# Fitting a nanobody to a bacterial DUF2442 protein

The starting design is a 120-residue nanobody that lays its CDR3 loop along strands of the target, a bacterial DUF2442 domain-containing protein. All structures and outcomes here come from computation, not measurement.

Target sequence: MLQPKVTAVKPLPDYKLLLDFETGEKKIFDVGPYIQGDWYGKLRDISVFHTVHIAGHTVAWADGQDIAPHELYDDSVPAS

Starting nanobody: QVQLQESGGGLVQAGGSLRLSCAASGSLSNYLALGWYRQAPGKQRELVAAILSDGRLLYANSVKGRFTISRDNAANTVYLQMNSLKPEDTAVYYCNVILYESEYTSYAYWGQGTQVTVSS

Modelled complex:
Amino acid sequence: MLQPKVTAVKPLPDYKLLLDFETGEKKIFDVGPYIQGDWYGKLRDISVFHTVHIAGHTVAWADGQDIAPHELYDDSVPAS
Amino acid sequence: QVQLQESGGGLVQAGGSLRLSCAASGSLSNYLALGWYRQAPGKQRELVAAILSDGRLLYANSVKGRFTISRDNAANTVYLQMNSLKPEDTAVYYCNVILYESEYTSYAYWGQGTQVTVSS
């Protein structure tokens, strides 16, 4: 099953992301659980975290990390 | 909207040097990151070097001490100086810019790539 496409992303405090999806949904995704180890741990640096951007059907950071599209949608919670 | 054009790639012997250039055809004033990525056949694209908006530089561990990223604001151009090249550096090199474009949304822009081939 294809998940809805993310269309906008904003970094929030505490390593969270505000996401807009093509469905009109606004959802909050918690990146915190991902920020471990050498690769994703680089996102703990707030200057790197703030480079988050739309990348196809997901989001990515300048250092190259991304989130699986299905995790981005399925594991985020409604913002309202 | 910005368009990016890479140049400076080519064939070089191991130990040699190349300088890549990336000319931008739009404003970079709202950038979050300017950088170079590379992709070898059959491998995932990886970050090589980036300049963050706060002036900090990022380098892949495999290129530290050999590659230098720099920028010329007047020429609207980003450079990658590549020294002590190794066969492992063979890849297509892509210029990348991350711009803040809407109220709270950022997008990445990519060039078409330039081939770097390092012969042993």

Numbering is sequential along each chain. In CDR3, Ile98 rests on target His53 and Ala62, while residues 104 to 108 cover target Ala8, Lys10, His53 and Ile54. In CDR2, Asp54 and Arg56 make polar contacts with target Ser47 and Asp45. CDR1's Leu32 meets target Thr51, and framework residues Tyr37 and Leu47 reach target Ala62 and Asp63.

Each step edits the best nanobody so far, called the reference.

## Isoleucine in place of Leu52, alanine in place of Tyr104, isoleucine in place of Thr105

Does this variant bind more tightly or more loosely than the reference?

More loosely, by prediction. Leu52 only grazes the target's helix, but Tyr104 covers target Ala8 and Lys10, and Thr105 also meets Ala8. Losing the aromatic ring may cost packing, though the variant cannot be placed reliably and no edit can be singled out.

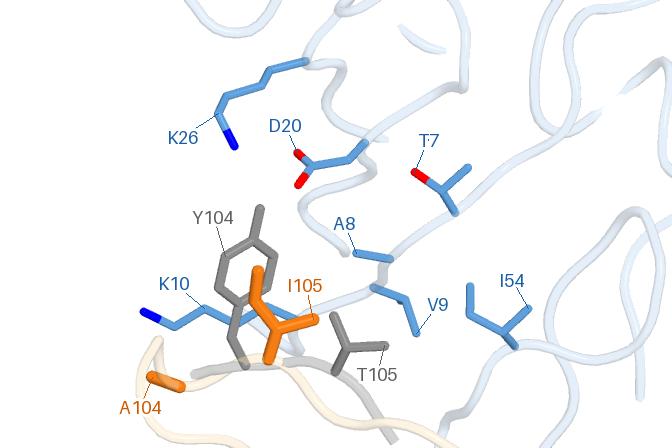
Alanine in place of Tyr104 and isoleucine in place of Thr105 near target Ala8 and Lys10, with old side chains gray, new ones orange and target residues blue. In every panel, a dashed line is a polar contact in that particular model; the discussion ignores those that don't recur across predictions.

## Glutamate in place of Arg56, threonine in place of Ile98, isoleucine in place of Tyr104

Is this a better binder, a worse one, or equivalent?

A worse predicted binder, with an uncertain pose. Arg56 forms a salt bridge with target Asp45, which glutamate would probably repel. The smaller side chains at 98 and 104 may also sacrifice packing.

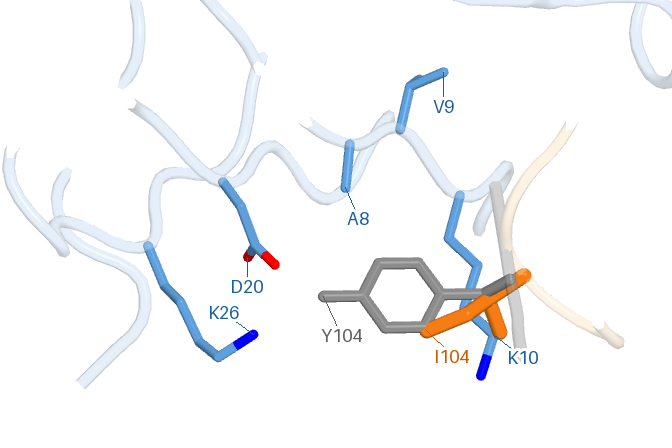
Isoleucine in place of Tyr104, overlaid on the reference pose near target Ala8 and Lys10.

## Histidine in place of Asp54, glutamine in place of Ile98, glutamate in place of Tyr104

What do these edits do to affinity?

They lower predicted affinity. Asp54, which hydrogen-bonds to target Ser47, is replaced just as both packing residues become more polar. With no dependable structure, their effects cannot be separated.

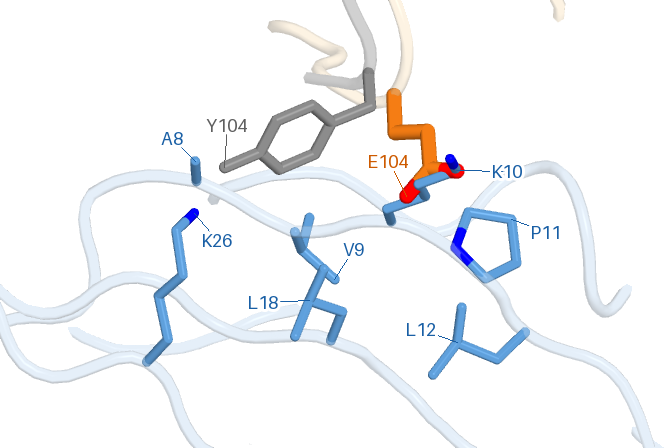
Glutamate in place of Tyr104, overlaid on the reference pose near target Lys10 and Lys26.

## Histidine in place of Ile98

Is this edit an upgrade?

No, a predicted downgrade. Isoleucine sets a branched hydrocarbon against target His53 and Ala62. A flat, polar ring plausibly fits less well, although its contacts are unresolved.

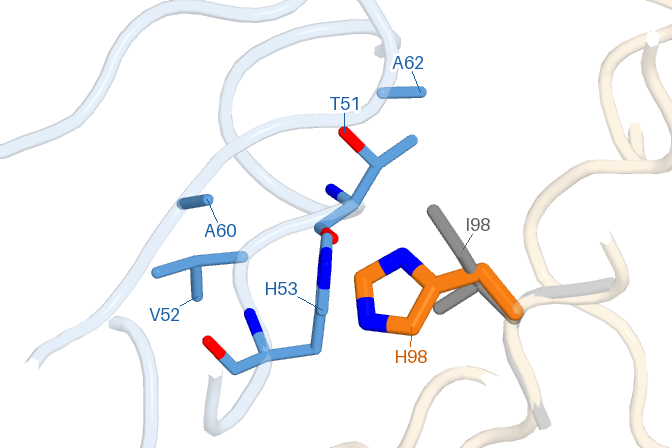
Histidine in place of Ile98, overlaid on the reference pose near target His53 and Ala62.

## Valine in place of Thr105, proline in place of Ser106, glutamate in place of Tyr107

Does this combination improve binding, or is it a liability?

It is a predicted liability, leaving the pose in doubt. Ser106 shares a backbone hydrogen bond with target Ile54, and Tyr107 lies against the same residue. Proline, lacking an amide hydrogen, may disrupt that pairing, while glutamate seems a poor partner for isoleucine.

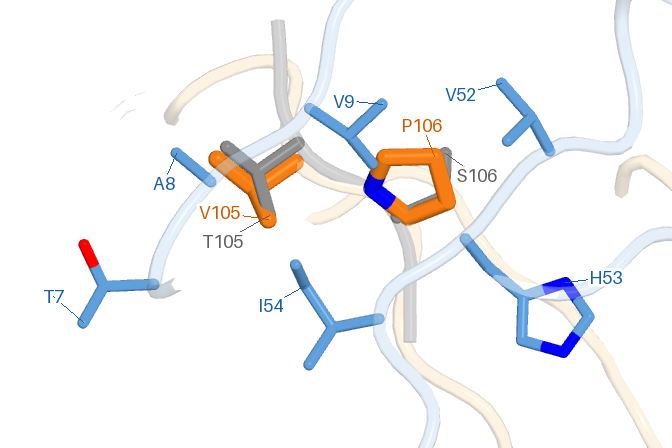
Proline in place of Ser106 and valine in place of Thr105, overlaid on the reference pose near target Ala8 and Ile54.

## Alanine in place of Ile98, valine in place of Tyr104, tryptophan in place of Tyr107

Would these edits make the binder better?

Probably not; the prediction is worse. The side chains facing target His53 and Lys10 shrink, while the one facing target Ile54 grows. Gaps or crowding could result, but no trustworthy pose shows which.

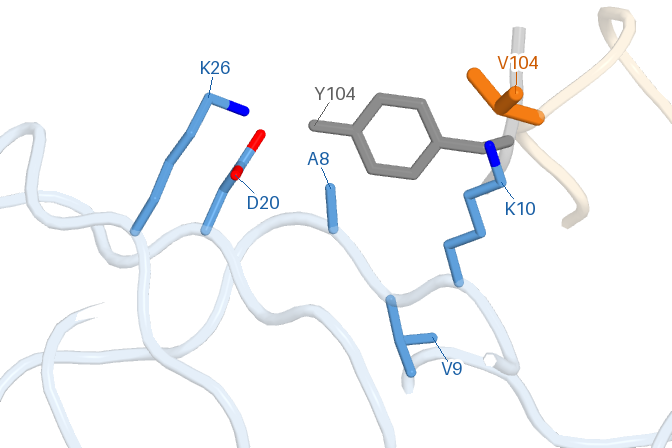
Valine in place of Tyr104, overlaid on the reference pose near target Ala8 and Lys10.

## Glutamate in place of Leu32, tyrosine in place of Ile98

Is binding tighter or looser with this pair?

Looser, as computed, and the new contacts are unclear. Leu32 leans on target Thr51, where a charge may be costly to bury. Tyrosine may also overfill isoleucine's space beside target His53.

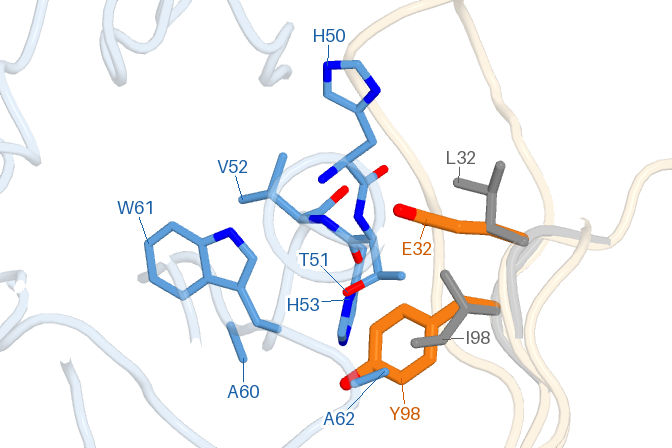
Glutamate in place of Leu32 and tyrosine in place of Ile98, overlaid on the reference pose near target Thr51 and His53.

## Lysine in place of Arg56, glutamate in place of Ile98, tryptophan in place of Ser106

How does this variant rate: better, worse or equivalent?

Worse in the prediction, with no settled placement. Lysine keeps the positive charge that suits target Asp45. Suspicion falls more on adding charge at 98 and bulk at 106, both against target His53, though neither is isolated.

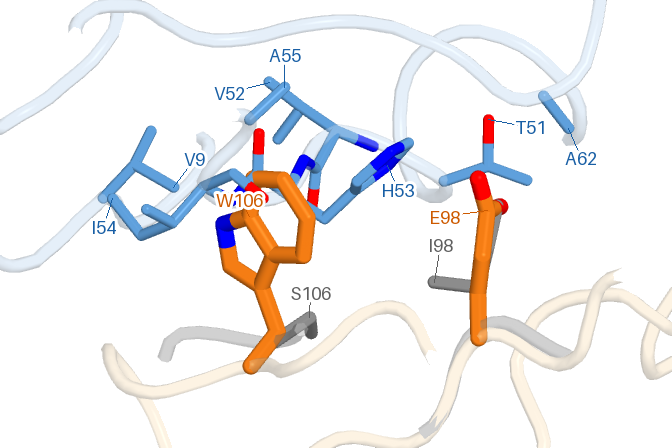
Glutamate in place of Ile98 and tryptophan in place of Ser106, overlaid on the reference pose near target His53.

## Phenylalanine in place of Ile98

What does this edit do to affinity?

It lowers modelled affinity. Phenylalanine is nonpolar like isoleucine, so hydrophobicity alone appears insufficient against target His53 and Ala62. Shape probably matters too, though the ring's position is uncertain. The starting design remains the reference.

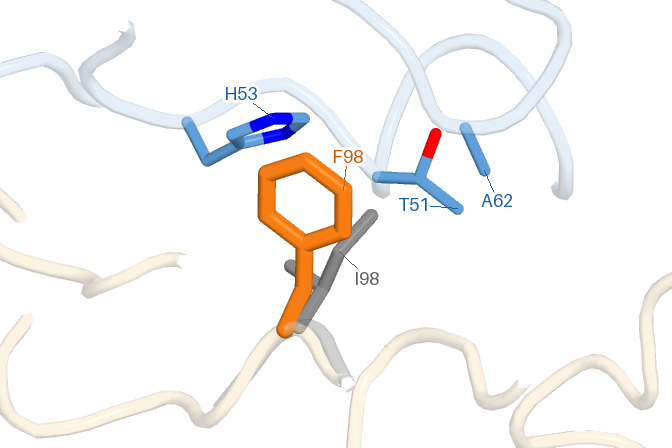
Phenylalanine in place of Ile98, overlaid on the reference pose near target His53 and Ala62.

## Asparagine in place of Asp54, arginine in place of Ser102, valine in place of Thr105

Is this set an upgrade?

Yes, a large predicted upgrade, and all three edits carry forward. Their own contacts do not explain it. Asn54 only brushes target Ser47, where aspartate makes a hydrogen bond; position 102 has no lasting contact either way; and Val105 trades packing against target Ala8 for light touches on Thr7, Ala8 and Ile54.

Elsewhere, binder Tyr104 gains a backbone hydrogen bond with target Val9 and binder Leu58 meets target Val48, while binder Ala108 leaves target His53. Valine favors extended backbones and may help CDR3 pair with the target's strand, but the credit belongs to the set.

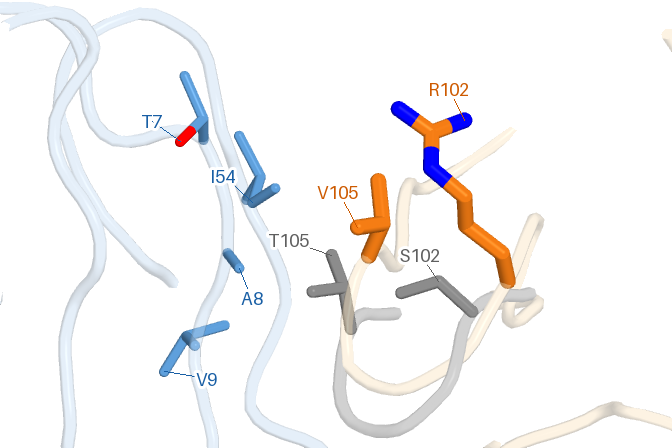
Valine in place of Thr105 and arginine in place of Ser102, with target Thr7, Ala8, Val9 and Ile54.

## Alanine in place of Ser106

Does this edit improve binding, or is it a liability?

It improves predicted binding and joins the reference. Alanine gives up serine's hydrogen bond to the backbone of target Val52, but keeps the packing against target His53 and the backbone bond with Ile54. Binder Val105 also settles onto target Ala8. The hydroxyl's bond may not repay the cost of taking it out of water.

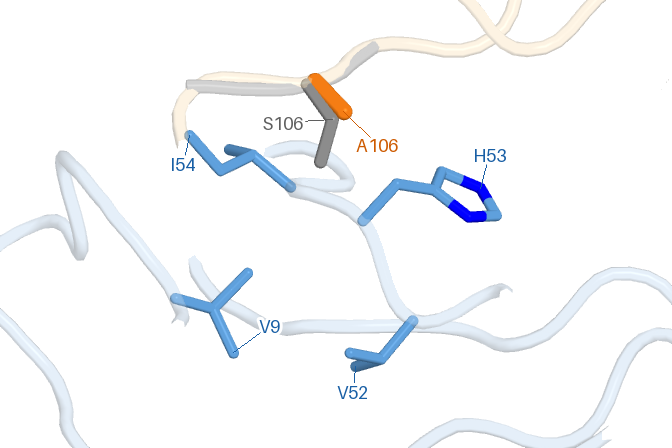
Alanine in place of Ser106 beside target Val52, His53 and Ile54.

## Leucine in place of Glu101

Would this edit make the binder better?

Probably not; the prediction is about unchanged. Neither side chain at this CDR3 position consistently reaches the target, which may be why the charge matters little. The reference keeps Glu101.

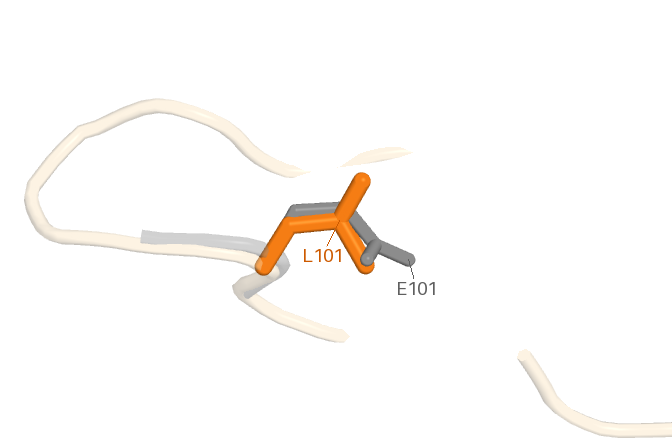
Leucine in place of Glu101, with no target residue close enough to draw.

## Alanine in place of Ser29

Does this variant bind more tightly or more loosely?

Neither; it is expected to bind about as well. This CDR1 position makes no sustained target contact with or without its hydroxyl, and Ser29 stays.

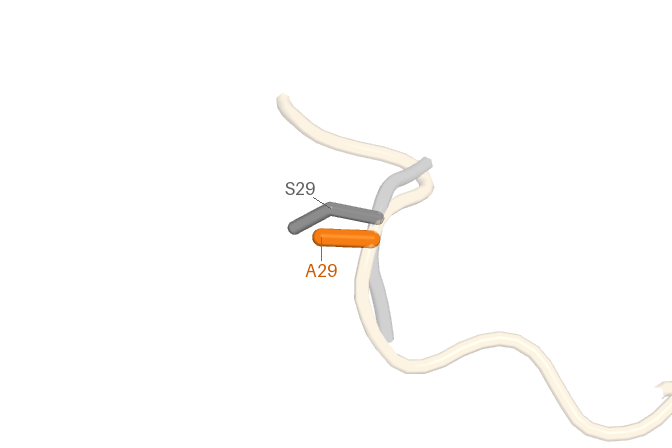
Alanine in place of Ser29, with no target residue near enough to show.

## Tyrosine in place of Leu52, glutamate in place of Tyr100

Better binder, worse binder, or equivalent?

A better predicted binder, and both edits are kept. Leu52 rests on target Ser47, whereas tyrosine spans Ser47 and Thr51, a helical turn apart. Binder Tyr37 gains packing and a hydrogen bond with target Asp63, and binder Ala108 returns to target His53. Position 100 has no stable contact before or after, so the ring at 52 is the likelier contributor, though this step does not isolate it.

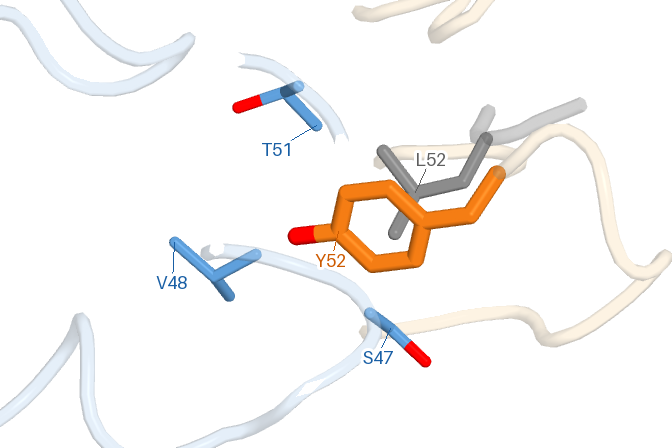
Tyrosine in place of Leu52 beside target Ser47, Val48 and Thr51.

## Valine in place of Ile98, lysine in place of Tyr104, aspartate in place of Ala108

What happens to affinity with these edits?

Predicted affinity falls sharply, and no reliable pose emerges. Ile98 and Ala108 both lie against target His53; valine shortens one and aspartate charges the other. Lysine may also repel target Lys10, on which Tyr104 rests. Any of these could contribute.

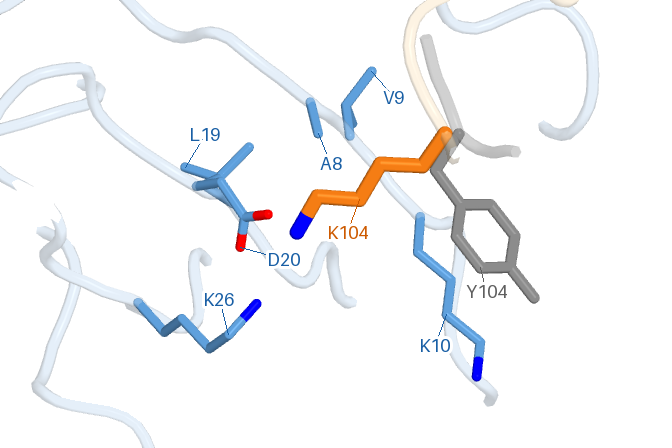
Lysine in place of Tyr104, overlaid on the reference pose near target Val9 and Lys10.

## Threonine in place of Leu32, valine in place of Tyr52

Is this pair an upgrade?

No, a large predicted downgrade. Thr32 sits against target Thr51, which leucine only skims, but Val52 keeps Thr51 while losing target Ser47. Binder Tyr37 loses target Asp63 and binder Ala108 loses target His53, although binder Leu58 gains target Val48. Valine may be too short to span the helix.

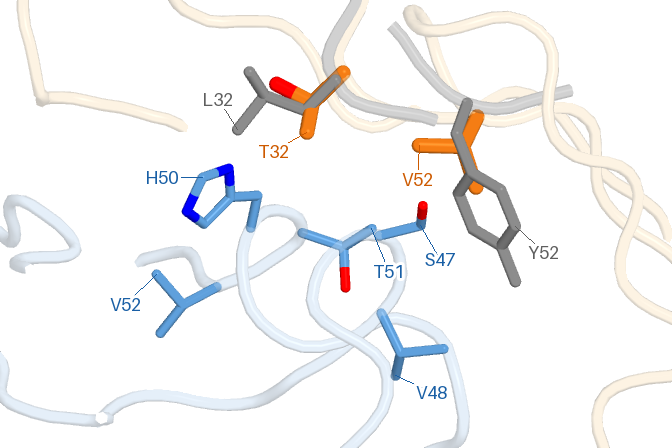
Threonine in place of Leu32 and valine in place of Tyr52 near target Ser47 and Thr51.

## Leucine in place of Tyr52, leucine in place of Tyr107

Do these edits improve binding, or are they a liability?

They are a serious predicted liability. Leu52 holds target Ser47 but loses Thr51, while Leu107, like tyrosine, lies against target Ile54. Binder Tyr37 again parts from target Asp63, and binder Val105 from target Ala8. The rings may help seat the wider interface, though their separate shares are unknown.

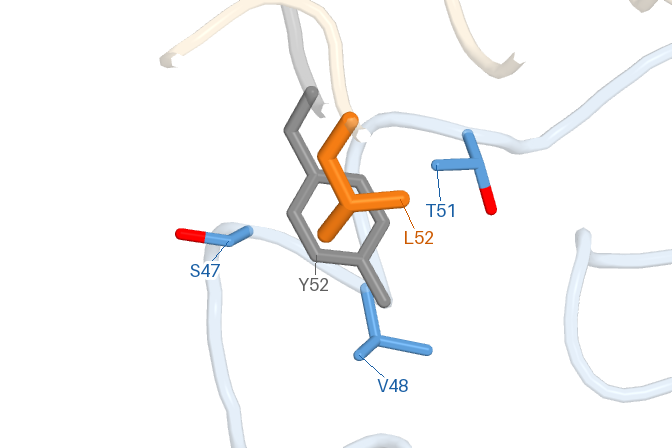
Leucine in place of Tyr52 beside target Ser47, Val48 and Thr51.

## What does this target want from a binder?

The best design, predicted to bind far better than the start, carries Tyr52, Asn54, Glu100, Arg102, Val105 and Ala106.

Final nanobody: QVQLQESGGGLVQAGGSLRLSCAASGSLSNYLALGWYRQAPGKQRELVAAIYSNGRLLYANSVKGRFTISRDNAANTVYLQMNSLKPEDTAVYYCNVILEEREYVAYAYWGQGTQVTVSS

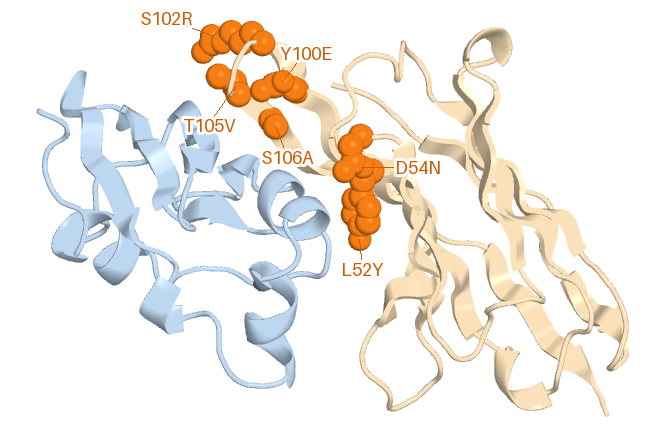
The whole final complex, with the target pale blue, the binder pale orange and side chains that differ from the start as orange spheres.

The predictions favor a CDR3 that pairs backbone to backbone with the target, through Tyr104 to target Val9 and Ala106 to target Ile54. Compact, nonpolar side chains surround target His53: Ile98, Ala106 and Ala108. Single edits support isoleucine over histidine or phenylalanine at 98, and alanine over serine at 106. Binder Tyr104, Val105 and Tyr107 cover target Lys10, Ala8 and Ile54, respectively.

At the target's helix, the favored design spans Ser47 and Thr51 with a tyrosine at 52. Polar groups complete the interface: binder Asn54 and Arg56 both hydrogen-bond to target Ser47 in the final model, Arg56 pairs with target Asp45, and binder Tyr37 bonds to target Ala62 and Asp63.

The predictions argue against rings at 98. Less certainly, since these edits come in groups, they discourage proline at 106, acidic side chains against target His53, and removing the tyrosines at 52, 104 and 107.